Target, ribosomal processing cysteine protease Prp from Fusobacteriaceae: MTEVVIIRKEGRIVFFSAEGHAGFAEHGEDIVCAALSTALQFPIAHLDEVLDIVPRYEISEDGLLKVDFRGVDLKGNDRELNVLLEMMYLTVKQLAREYSEFIKLVEKEEK

Starting nanobody binder, numbered sequentially along the chain: QVQLVESGGGLVQPGRSLRLSCAASGYGSFYIYRAWYRQAPGKQRELVASILGRRQTTYADSVKGRFTISRDNGKNTVYLQMNSLKPEDTAVYYCNVDLGGYWGQGTQVTVSS

Structure prediction before any mutation:
């Protein structure tokens, strides 16, 4: 079971994380892992080239991913980044619906 | 399924260089994040270098300035160029992808006089 956490502030995604995916090398689960990993990394993998944004992220050997935009210089591309993050969110939400035995989505609001 | 194969390890003298390769196959091309870890005998596995996308890299303090991670987009391969090798770099080096938890078999690097 992978838990994905989405944190919003003032209606915009400012943080997301995924945890609990370590050891998913077994037959049959690989495609779900690949789909989720691709969806989560999509909005950050090329941000420096596309929006001149350097994402702040942490990835551990245990399969923890944390991405935090609070305090990151968005170079005036806040709206564009929000579009990418909402696209990621809707994709992950659909994956969590279709693969609820493997993916749990948690949404939080920050003051 | 994801398969990761490390290569390029060996026995070298201090001050020399090696280049490690990690080839990914199966679903491995979907993983945008790649990392090199190493584990010396009796020690915990540690992050050496990582790459997100084409050029967003990180390095352990102990290897900064000496090691360079890179990737070949056309070959689905990630490299670790290791220069100015020291005896303290002796370890098994592993390639890893993030949320998939996939690891290669490792490649031994031994730096000895």
């Amino acid at each position: 079971m992978t838990e994905v956490v989405i944190i919003r502030k003032e209606g915009r995604i400012v943080f997301f994380s995924a945890e609990g995916h370590a050891g998913f090398a077994e037959h049959g689960e690989d495609i779900v892992c690949a789909a989720l990993s691709t969806a989560l990394q999509f909005p950050i993998a090329h941000l420096d080239e596309v929006l001149d944004i350097v994402p702040r992220y942490e990835i551990s050997e245990d399969g923890l991913l944390k991405v935090d935009f609070r305090g990151v210089d968005l170079k005036g591309n806040d709206r564009e980044l929000n579009v990418l993050l909402e696209m990621m969110y809707l994709t992950v939400k659909q994956l969590a619906r279709e693969y609820s035995e493997f993916i749990k989505l948690v949404e939080k609001e920050e003051k | 399924q994801v398969q990761l194969v490390e290569s390029g390890g060996g026995l070298v003298q201090p001050g020399r260089s090696l280049r490690l390769s990690c080839a990914a196959s199966g679903y491995g091309s979907f993983y945008i994040y790649r990392a090199w870890y190493r584990q010396a005998p009796g020690k915990q596995r540690e992050l050496v270098a990582s790459i997100l996308g084409r050029r967003q890299t990180t390095y352990a303090d102990s290897v900064k300035g000496r090691f360079t991670i890179s990737r070949d987009n056309g070959k689905n391969t990630v490299y670790l160029q290791m220069n100015s090798l020291k005896p303290e770099d002796t370890a098994v080096y592993y390639c890893n992808v993030d949320l998939g938890g996939y690891w290669g078999q490792g490649t031994q690097v031994t730096v000895s006089s």

All structures and effects were computed rather than measured, by predicting each complex and comparing the modelled interfaces.

## Variant 1: Tyr31→Thr

Binder Tyr31, in CDR1, rested against Ala34 and Ser37 of the target. Replacing it with threonine was computed to be neutral, and the starting design remained the current lead. Thr31 made no persistent contact, suggesting that the ring had contributed little in this setting.

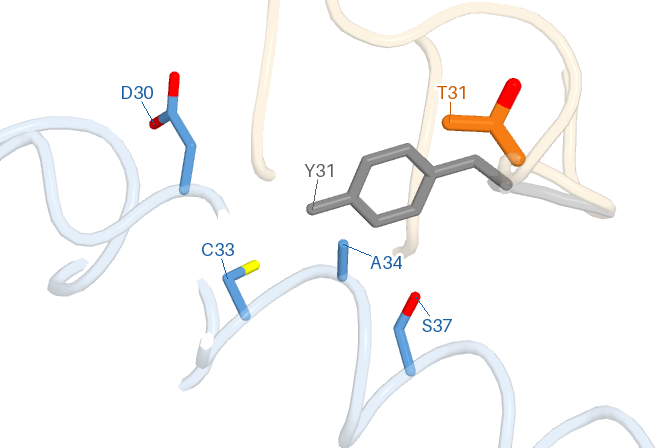
Tyr31→Thr with target Asp30, Cys33, Ala34 and Ser37; the old side chain is gray, the new one orange and the target's residues blue. Only one of the repeated predictions is pictured each time, with dashes for its possible hydrogen bonds; some don't hold up in repeat predictions, and the text doesn't count them.

## Variant 2: Arg55→Gly

In CDR2, Arg55 formed a salt bridge with target Asp48 and touched target Glu49. The glycine variant was a far poorer predicted binder and was dropped. It could not be placed reliably on the target. Lost charge pairing and a more flexible loop were both plausible causes.

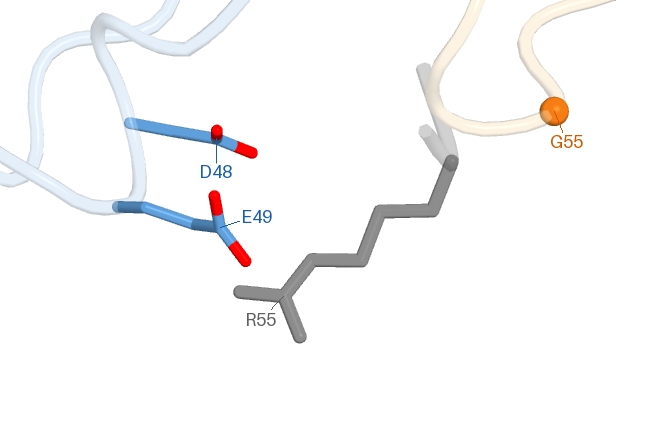
Arg55→Gly with target Asp48 and Glu49.

## Variant 3: Tyr33→Ile

Tyr33 of CDR1 lay against target Tyr57 and Ile59, with a backbone hydrogen bond to target Gln41. With isoleucine the modelled interface improved, and this became the current lead.

Ile33 kept those contacts and also leaned on Gln41. Binder Leu47 now reached target Ile59, while binder Ser50 and Gln56 hydrogen-bonded to target Tyr57. The more compact hydrophobic side chain probably let its neighbors approach the target strand.

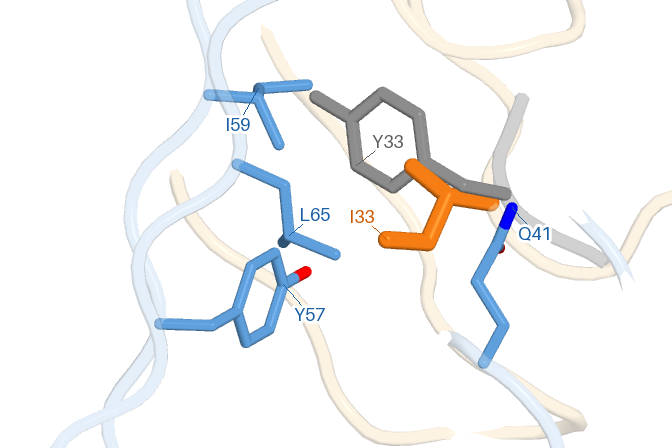
Tyr33→Ile with target Gln41, Tyr57, Ile59 and Leu65.

## Variant 4: Ser50→Ala/Ile51→Phe

In CDR2, Ser50 hydrogen-bonded to target Tyr57 and touched target Ile59, while Ile51 only grazed that tyrosine. The pair of edits was computed to be strongly unfavorable and was not kept.

Ala50 scarcely reached target Ile59, Phe51 had no lasting contact, and the binder shifted, separating its Ile33 from target Tyr57 and Ile59. Either the missing hydroxyl or the added bulk could have been responsible.

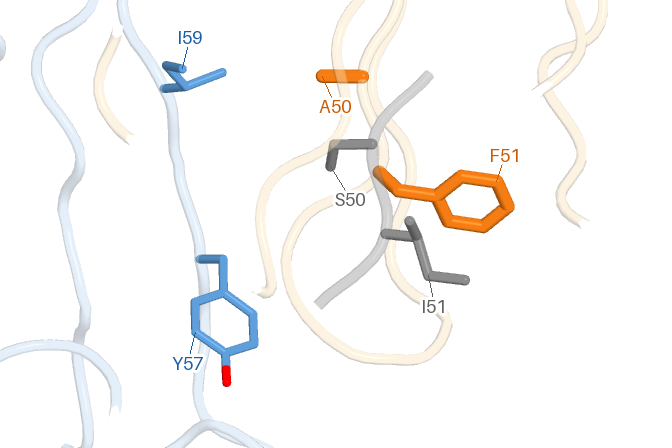
Ser50→Ala/Ile51→Phe with target Tyr57 and Ile59.

## Variant 5: Gln56→Asn

Gln56 of CDR2 touched target Asp48 and Pro55, and its backbone bonded to target Tyr57. Shortening it gave a better predicted binder, which was carried forward.

Asn56 retained that bond, contacted target Val54 and Tyr57, and hydrogen-bonded to the Pro55 backbone. New backbone bonds joined binder Ser50 and Ile51 to target Tyr57, and binder Arg54 to target Asp48. The shorter amide apparently let the whole loop sit closer.

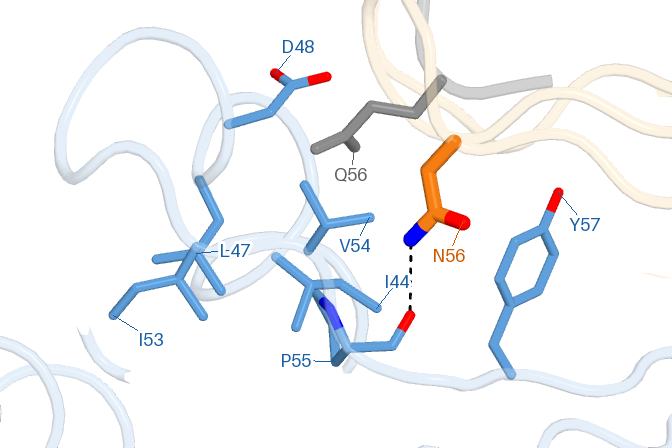
Gln56→Asn with target Asp48, Val54, Pro55 and Tyr57.

## Variant 6: Ser50→Met

Binder Ser50 now bonded to target Tyr57 through both backbone and side chain, and touched target Ile59. The modelled interface deteriorated sharply with methionine, so serine stayed.

Met50 touched both residues without hydrogen bonding, and the backbone bonds from binder Ile51 and Arg54 disappeared. A long side chain probably held CDR2 away from the strand.

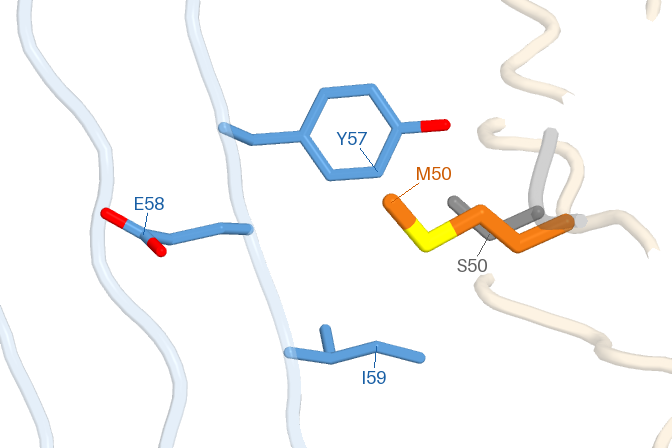
Ser50→Met with target Tyr57, Glu58 and Ile59.

## Variant 7: Asp98→Trp/Leu99→Arg

In CDR3, Asp98 hydrogen-bonded to target Ser37, and Leu99 lay against target Ile59, Gly63 and Leu65. Together the edits were computed to be favorable, and both entered the current lead.

Trp98 took over the leucine's partners, also met target Ala18, Ser37, Leu40, Gln41 and Leu64, and bonded to the Gly63 and Leu64 backbones. Arg99 hydrogen-bonded to target Thr2 and Ser37. The indole seemed to fill a largely hydrophobic pocket between helix and strands, although neither edit was tested alone.

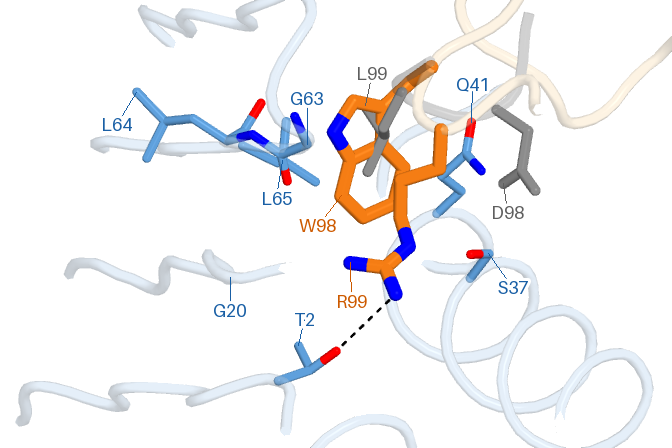
Asp98→Trp/Leu99→Arg with target Thr2, Ser37, Gln41, Gly63, Leu64 and Leu65.

## Variant 8: Ile51→Thr/Gly53→Lys

Within CDR2, the Ile51 backbone bonded to target Tyr57, and Gly53 brushed target Ala45 and Asp48. This variant was a much poorer predicted binder and was discarded.

Thr51 kept the backbone bond, while Lys53 hydrogen-bonded to target His46 and formed a salt bridge with target Glu49. However, binder Arg54 and Arg55 lost their backbone bonds to target Asp48, which may have outweighed the gains.

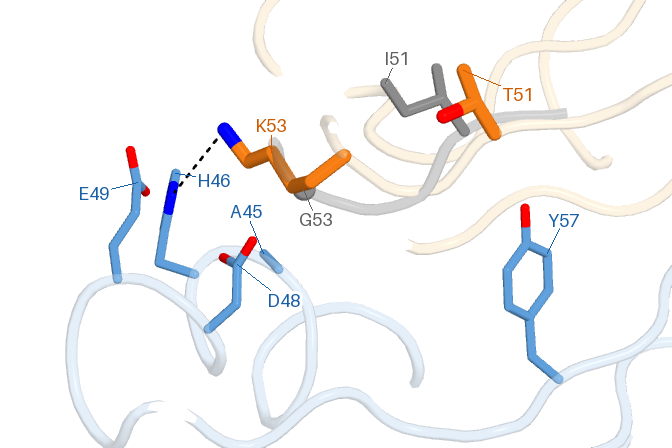
Ile51→Thr/Gly53→Lys with target His46, Asp48, Glu49 and Tyr57.

## Variant 9: Ser50→Arg/Arg55→Asn/Arg99→Lys

Binder Ser50 bonded to target Tyr57, Arg55 held target Asp48 and paired with target Asp52, and Arg99 bonded to target Thr2 and Ser37. The combination was computed to be highly unfavorable, leaving the current lead in place.

Arg50 touched only target Ile59, and Asn55 hardly reached Asp48. Lys99 still bonded to Thr2 and contacted target Cys33 and Ser37. The CDR2 losses seemed the likelier cause, given the earlier single edits at 50 and 55.

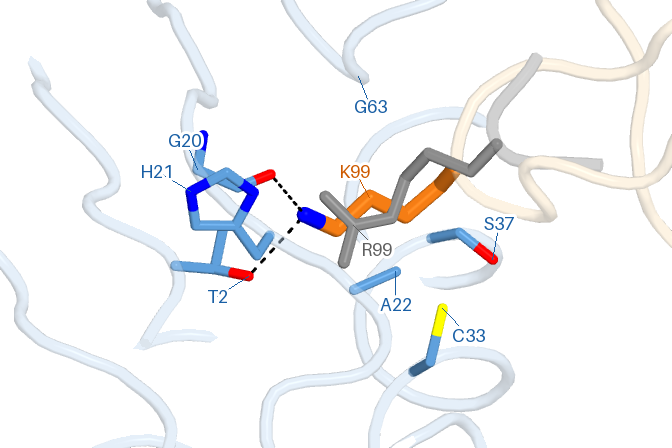
Arg99→Lys with target Thr2, Cys33 and Ser37.

## Variant 10: Ile33→Ala

Ile33 of CDR1 contacted target Ile59 and made a backbone bond to target Gln41. On truncation to alanine the modelled interface deteriorated, and isoleucine was retained.

Ala33 only skimmed those residues, and binder Leu47 lost target Ile59. New contacts from binder Tyr27 did not compensate, suggesting that position 33 needed some hydrophobic bulk.

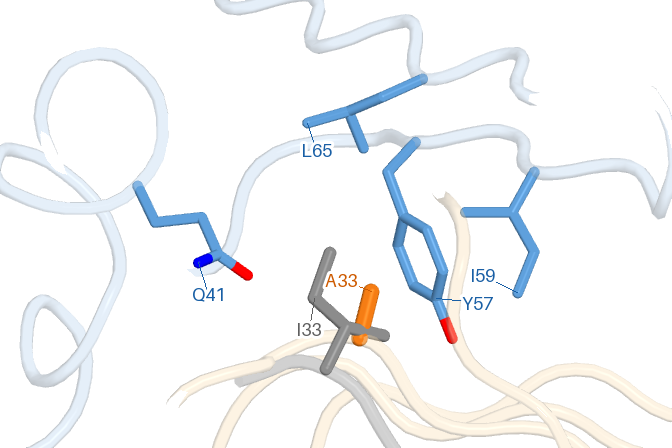
Ile33→Ala with target Gln41, Tyr57, Ile59 and Leu65.

## Variant 11: Gly53→Tyr/Asn56→Trp

In CDR2, Gly53 lay near target Ala45 and Asp48, and Asn56 engaged target Val54, Pro55 and Tyr57. Aromatic residues at both sites gave a far poorer predicted binder, which was set aside. No dependable arrangement of the complex emerged, so crowding of the loop could only be conjectured.

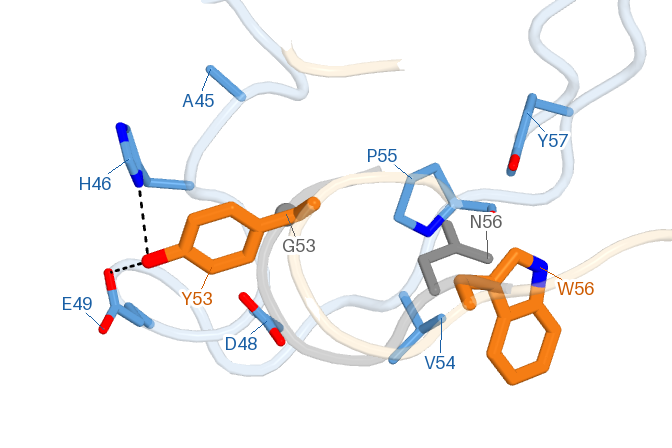
Gly53→Tyr/Asn56→Trp with target Ala45, Asp48, Val54, Pro55 and Tyr57.

## Variant 12: Ser50→Pro/Gly53→Ser/Trp98→Gln

Binder Ser50 bonded to target Tyr57, Gly53 grazed target Ala45 and Asp48, and Trp98 occupied the pocket beside target Leu65. These edits were computed to be severely unfavorable and were not adopted.

The binder's placement was too uncertain to assign contacts. Proline lacks both a backbone NH and a hydroxyl, and glutamine offers less hydrophobic surface than tryptophan, but no single edit could be blamed.

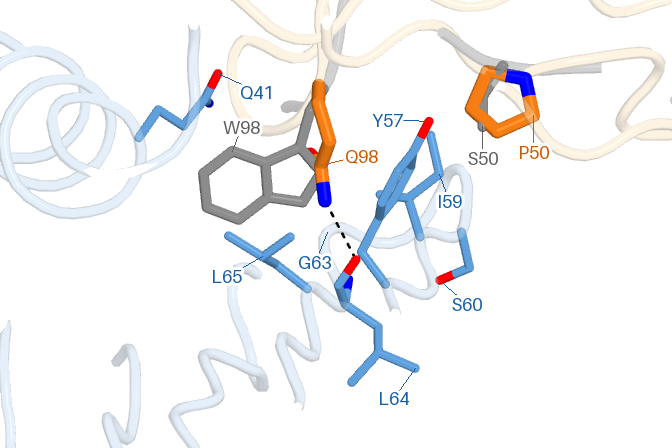
Ser50→Pro/Trp98→Gln with target Gln41, Tyr57, Ile59 and Leu65.

## Variant 13: Gly53→Glu

Binder Gly53, in marginal contact with target Ala45 and Asp48, was here edited alone. The modelled interface deteriorated, and glycine stayed.

Glu53 touched target Ala45, His46 and Asp48 and bonded to the target backbone at Leu47 and Asp48, but brought its negative charge close to that aspartate. Binder Arg54 and Arg55 lost their backbone bonds to Asp48, although Arg55 gained a salt bridge to it. Repulsion and a disturbed loop probably cost more than the new contacts returned.

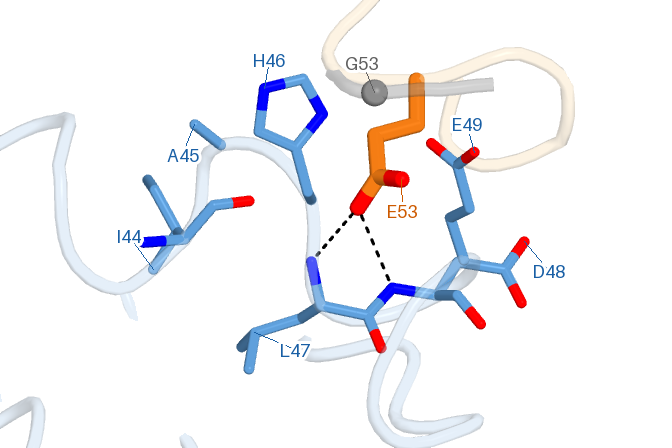
Gly53→Glu with target Ala45, His46, Leu47, Asp48 and Glu49.

## Variant 14: Ile33→Asn/Arg54→Asn/Asn56→Phe

Binder Ile33 contacted target Gln41 and Ile59, Arg54 engaged target Asp48 and Glu49, and Asn56 bonded to target Pro55 and Tyr57. A much poorer predicted binder resulted, and the current lead stood.

Asn33 touched only Gln41, Asn54 made glancing contacts, and Phe56 met Pro55 and Tyr57 without hydrogen bonds. Binder Ser50 and Ile51 also lost their bonds to Tyr57, suggesting that the edits together had loosened CDR2 from the strand.

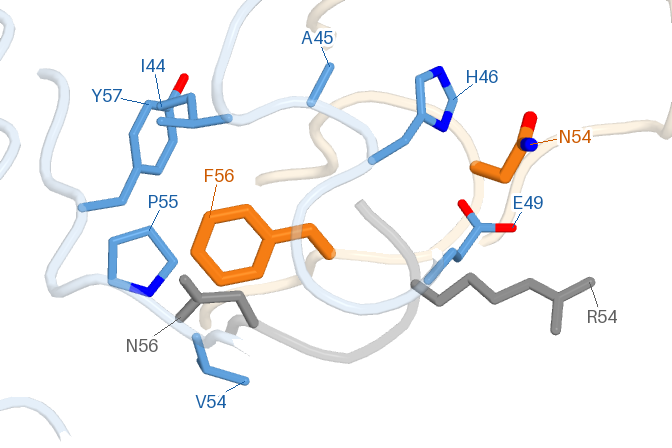
Arg54→Asn/Asn56→Phe with target His46, Glu49, Pro55 and Tyr57.

## Variant 15: Arg54→Pro

Arg54 of CDR2 made a salt bridge with target Glu49 and a backbone bond to target Asp48. Proline left the modelled interface about as favorable as before and was not carried forward. Pro54 still touched Glu49 but made neither polar interaction, so these appeared dispensable, perhaps offset by a stiffer loop.

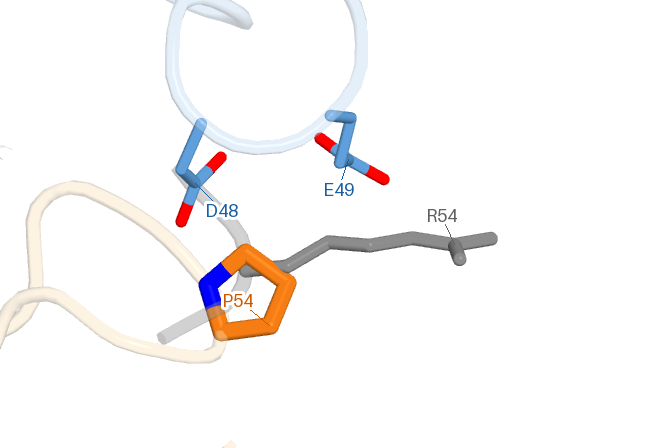
Arg54→Pro with target Asp48 and Glu49.

## Variant 16: Leu52→Ala/Arg54→Tyr/Trp98→Ile

Binder Leu52 touched target Ile44 and Tyr57, Arg54 paired with target Glu49, and Trp98 filled the pocket. The set was computed to be unfavorable and was dropped.

Ala52 lost Ile44, and Tyr54 kept its backbone bond but had no salt bridge. Ile98 reached only target Gln41, Ile59 and Leu65, without hydrogen bonding. Since position 54 had tolerated proline, the smaller residues at 52 and 98 were the likelier causes.

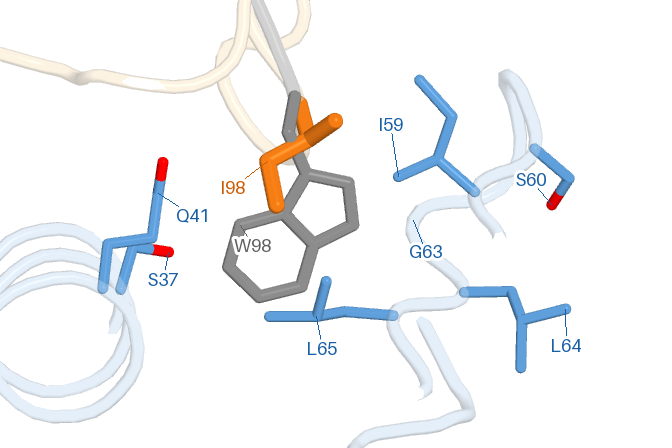
Trp98→Ile with target Gln41, Ile59, Gly63, Leu64 and Leu65.

## Variant 17: Thr58→Ile

Thr58 of CDR2 leaned on target Tyr57. The isoleucine variant was a comparable predicted binder, and the current lead was unchanged. Ile58 made the same contact, so extra hydrophobic surface seemed to offer nothing here.

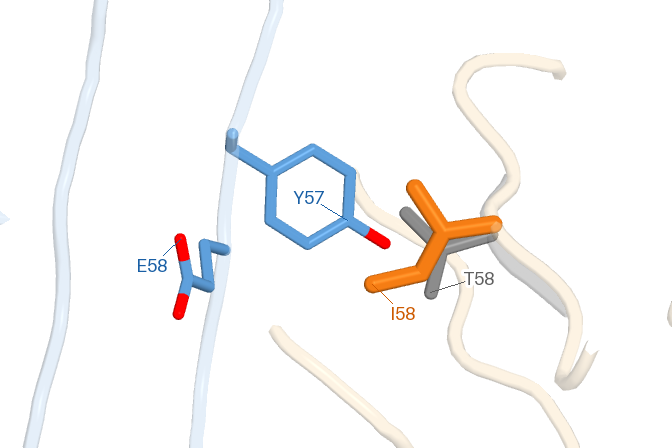
Thr58→Ile with target Tyr57 and Glu58.

## Variant 18: Phe30→Ser/Ile32→Ser/Thr58→Asn

In CDR1, Phe30 and Ile32 only brushed target His46 and Gln41, respectively, while Thr58 of CDR2 touched target Tyr57. The modelled interface improved, and all three edits were kept.

Ser30 had no stable contact, and Ser32 remained peripheral. Asn58 added a hydrogen bond to the Tyr57 backbone, while binder Arg99 exchanged its bond to target Ser37 for one to the target Gly63 backbone. The Asn58 bond may have helped, but its effect could not be separated from that of the serines.

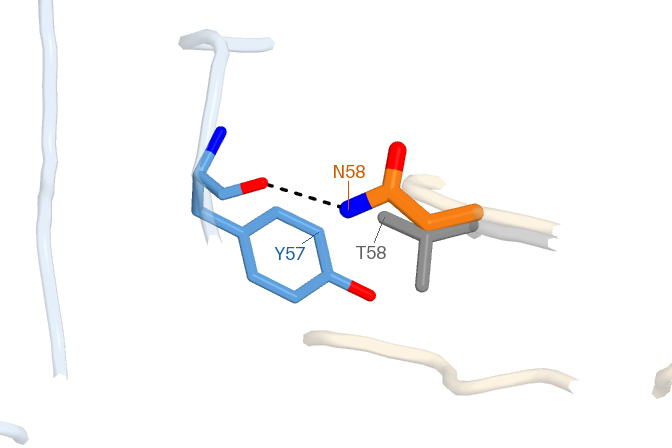
Thr58→Asn with target Tyr57.

## Final design

Variant 18 was the best overall, a far better predicted binder than the starting design, with a confidently modelled interface. It carried Phe30→Ser/Ile32→Ser/Tyr33→Ile/Gln56→Asn/Thr58→Asn/Asp98→Trp/Leu99→Arg.

Final sequence: QVQLVESGGGLVQPGRSLRLSCAASGYGSSYSIRAWYRQAPGKQRELVASILGRRNTNYADSVKGRFTISRDNGKNTVYLQMNSLKPEDTAVYYCNVWRGGYWGQGTQVTVSS

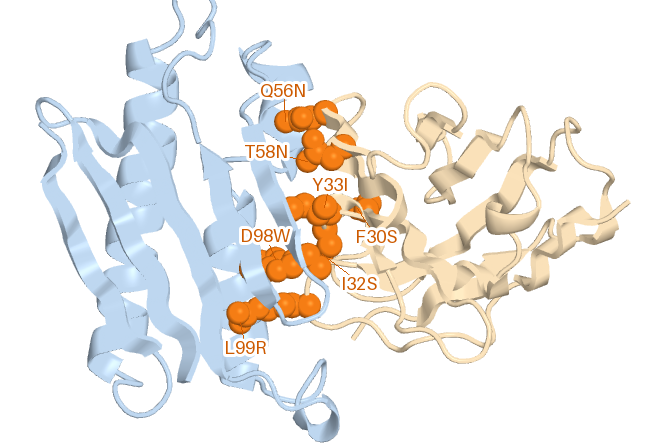
The final complex, with the target pale blue, the binder pale orange and side chains that differ from the start as orange spheres.

## What the predictions favored

The predictions favored a CDR2 lying close along the target strand at Tyr57, held by backbone hydrogen bonds and short polar side chains: serine at binder position 50, asparagine at 56 and possibly asparagine at 58. Against target Ile59, binder position 33 preferred isoleucine to either tyrosine or alanine. In CDR3, the favored pairing was Trp98 in the pocket lined by target Ala18, Ile59 and Leu65, with Arg99 hydrogen bonding beside it. Facing the target's acidic Asp48 and Asp52, arginine was favored at binder position 55, with glycine at 53.

The predictions argued against bulky residues at binder positions 50 and 56, loss of Arg55, and replacement of Gly53, even when the new side chain added contacts. Both variants that replaced Trp98 also fared worse, though each carried other edits. Binder positions 31, 54 and 58 tolerated the single edits tried. Overall, preserving the close backbone fit of CDR2 appeared to matter more for predicted binding than adding side-chain contacts to that loop.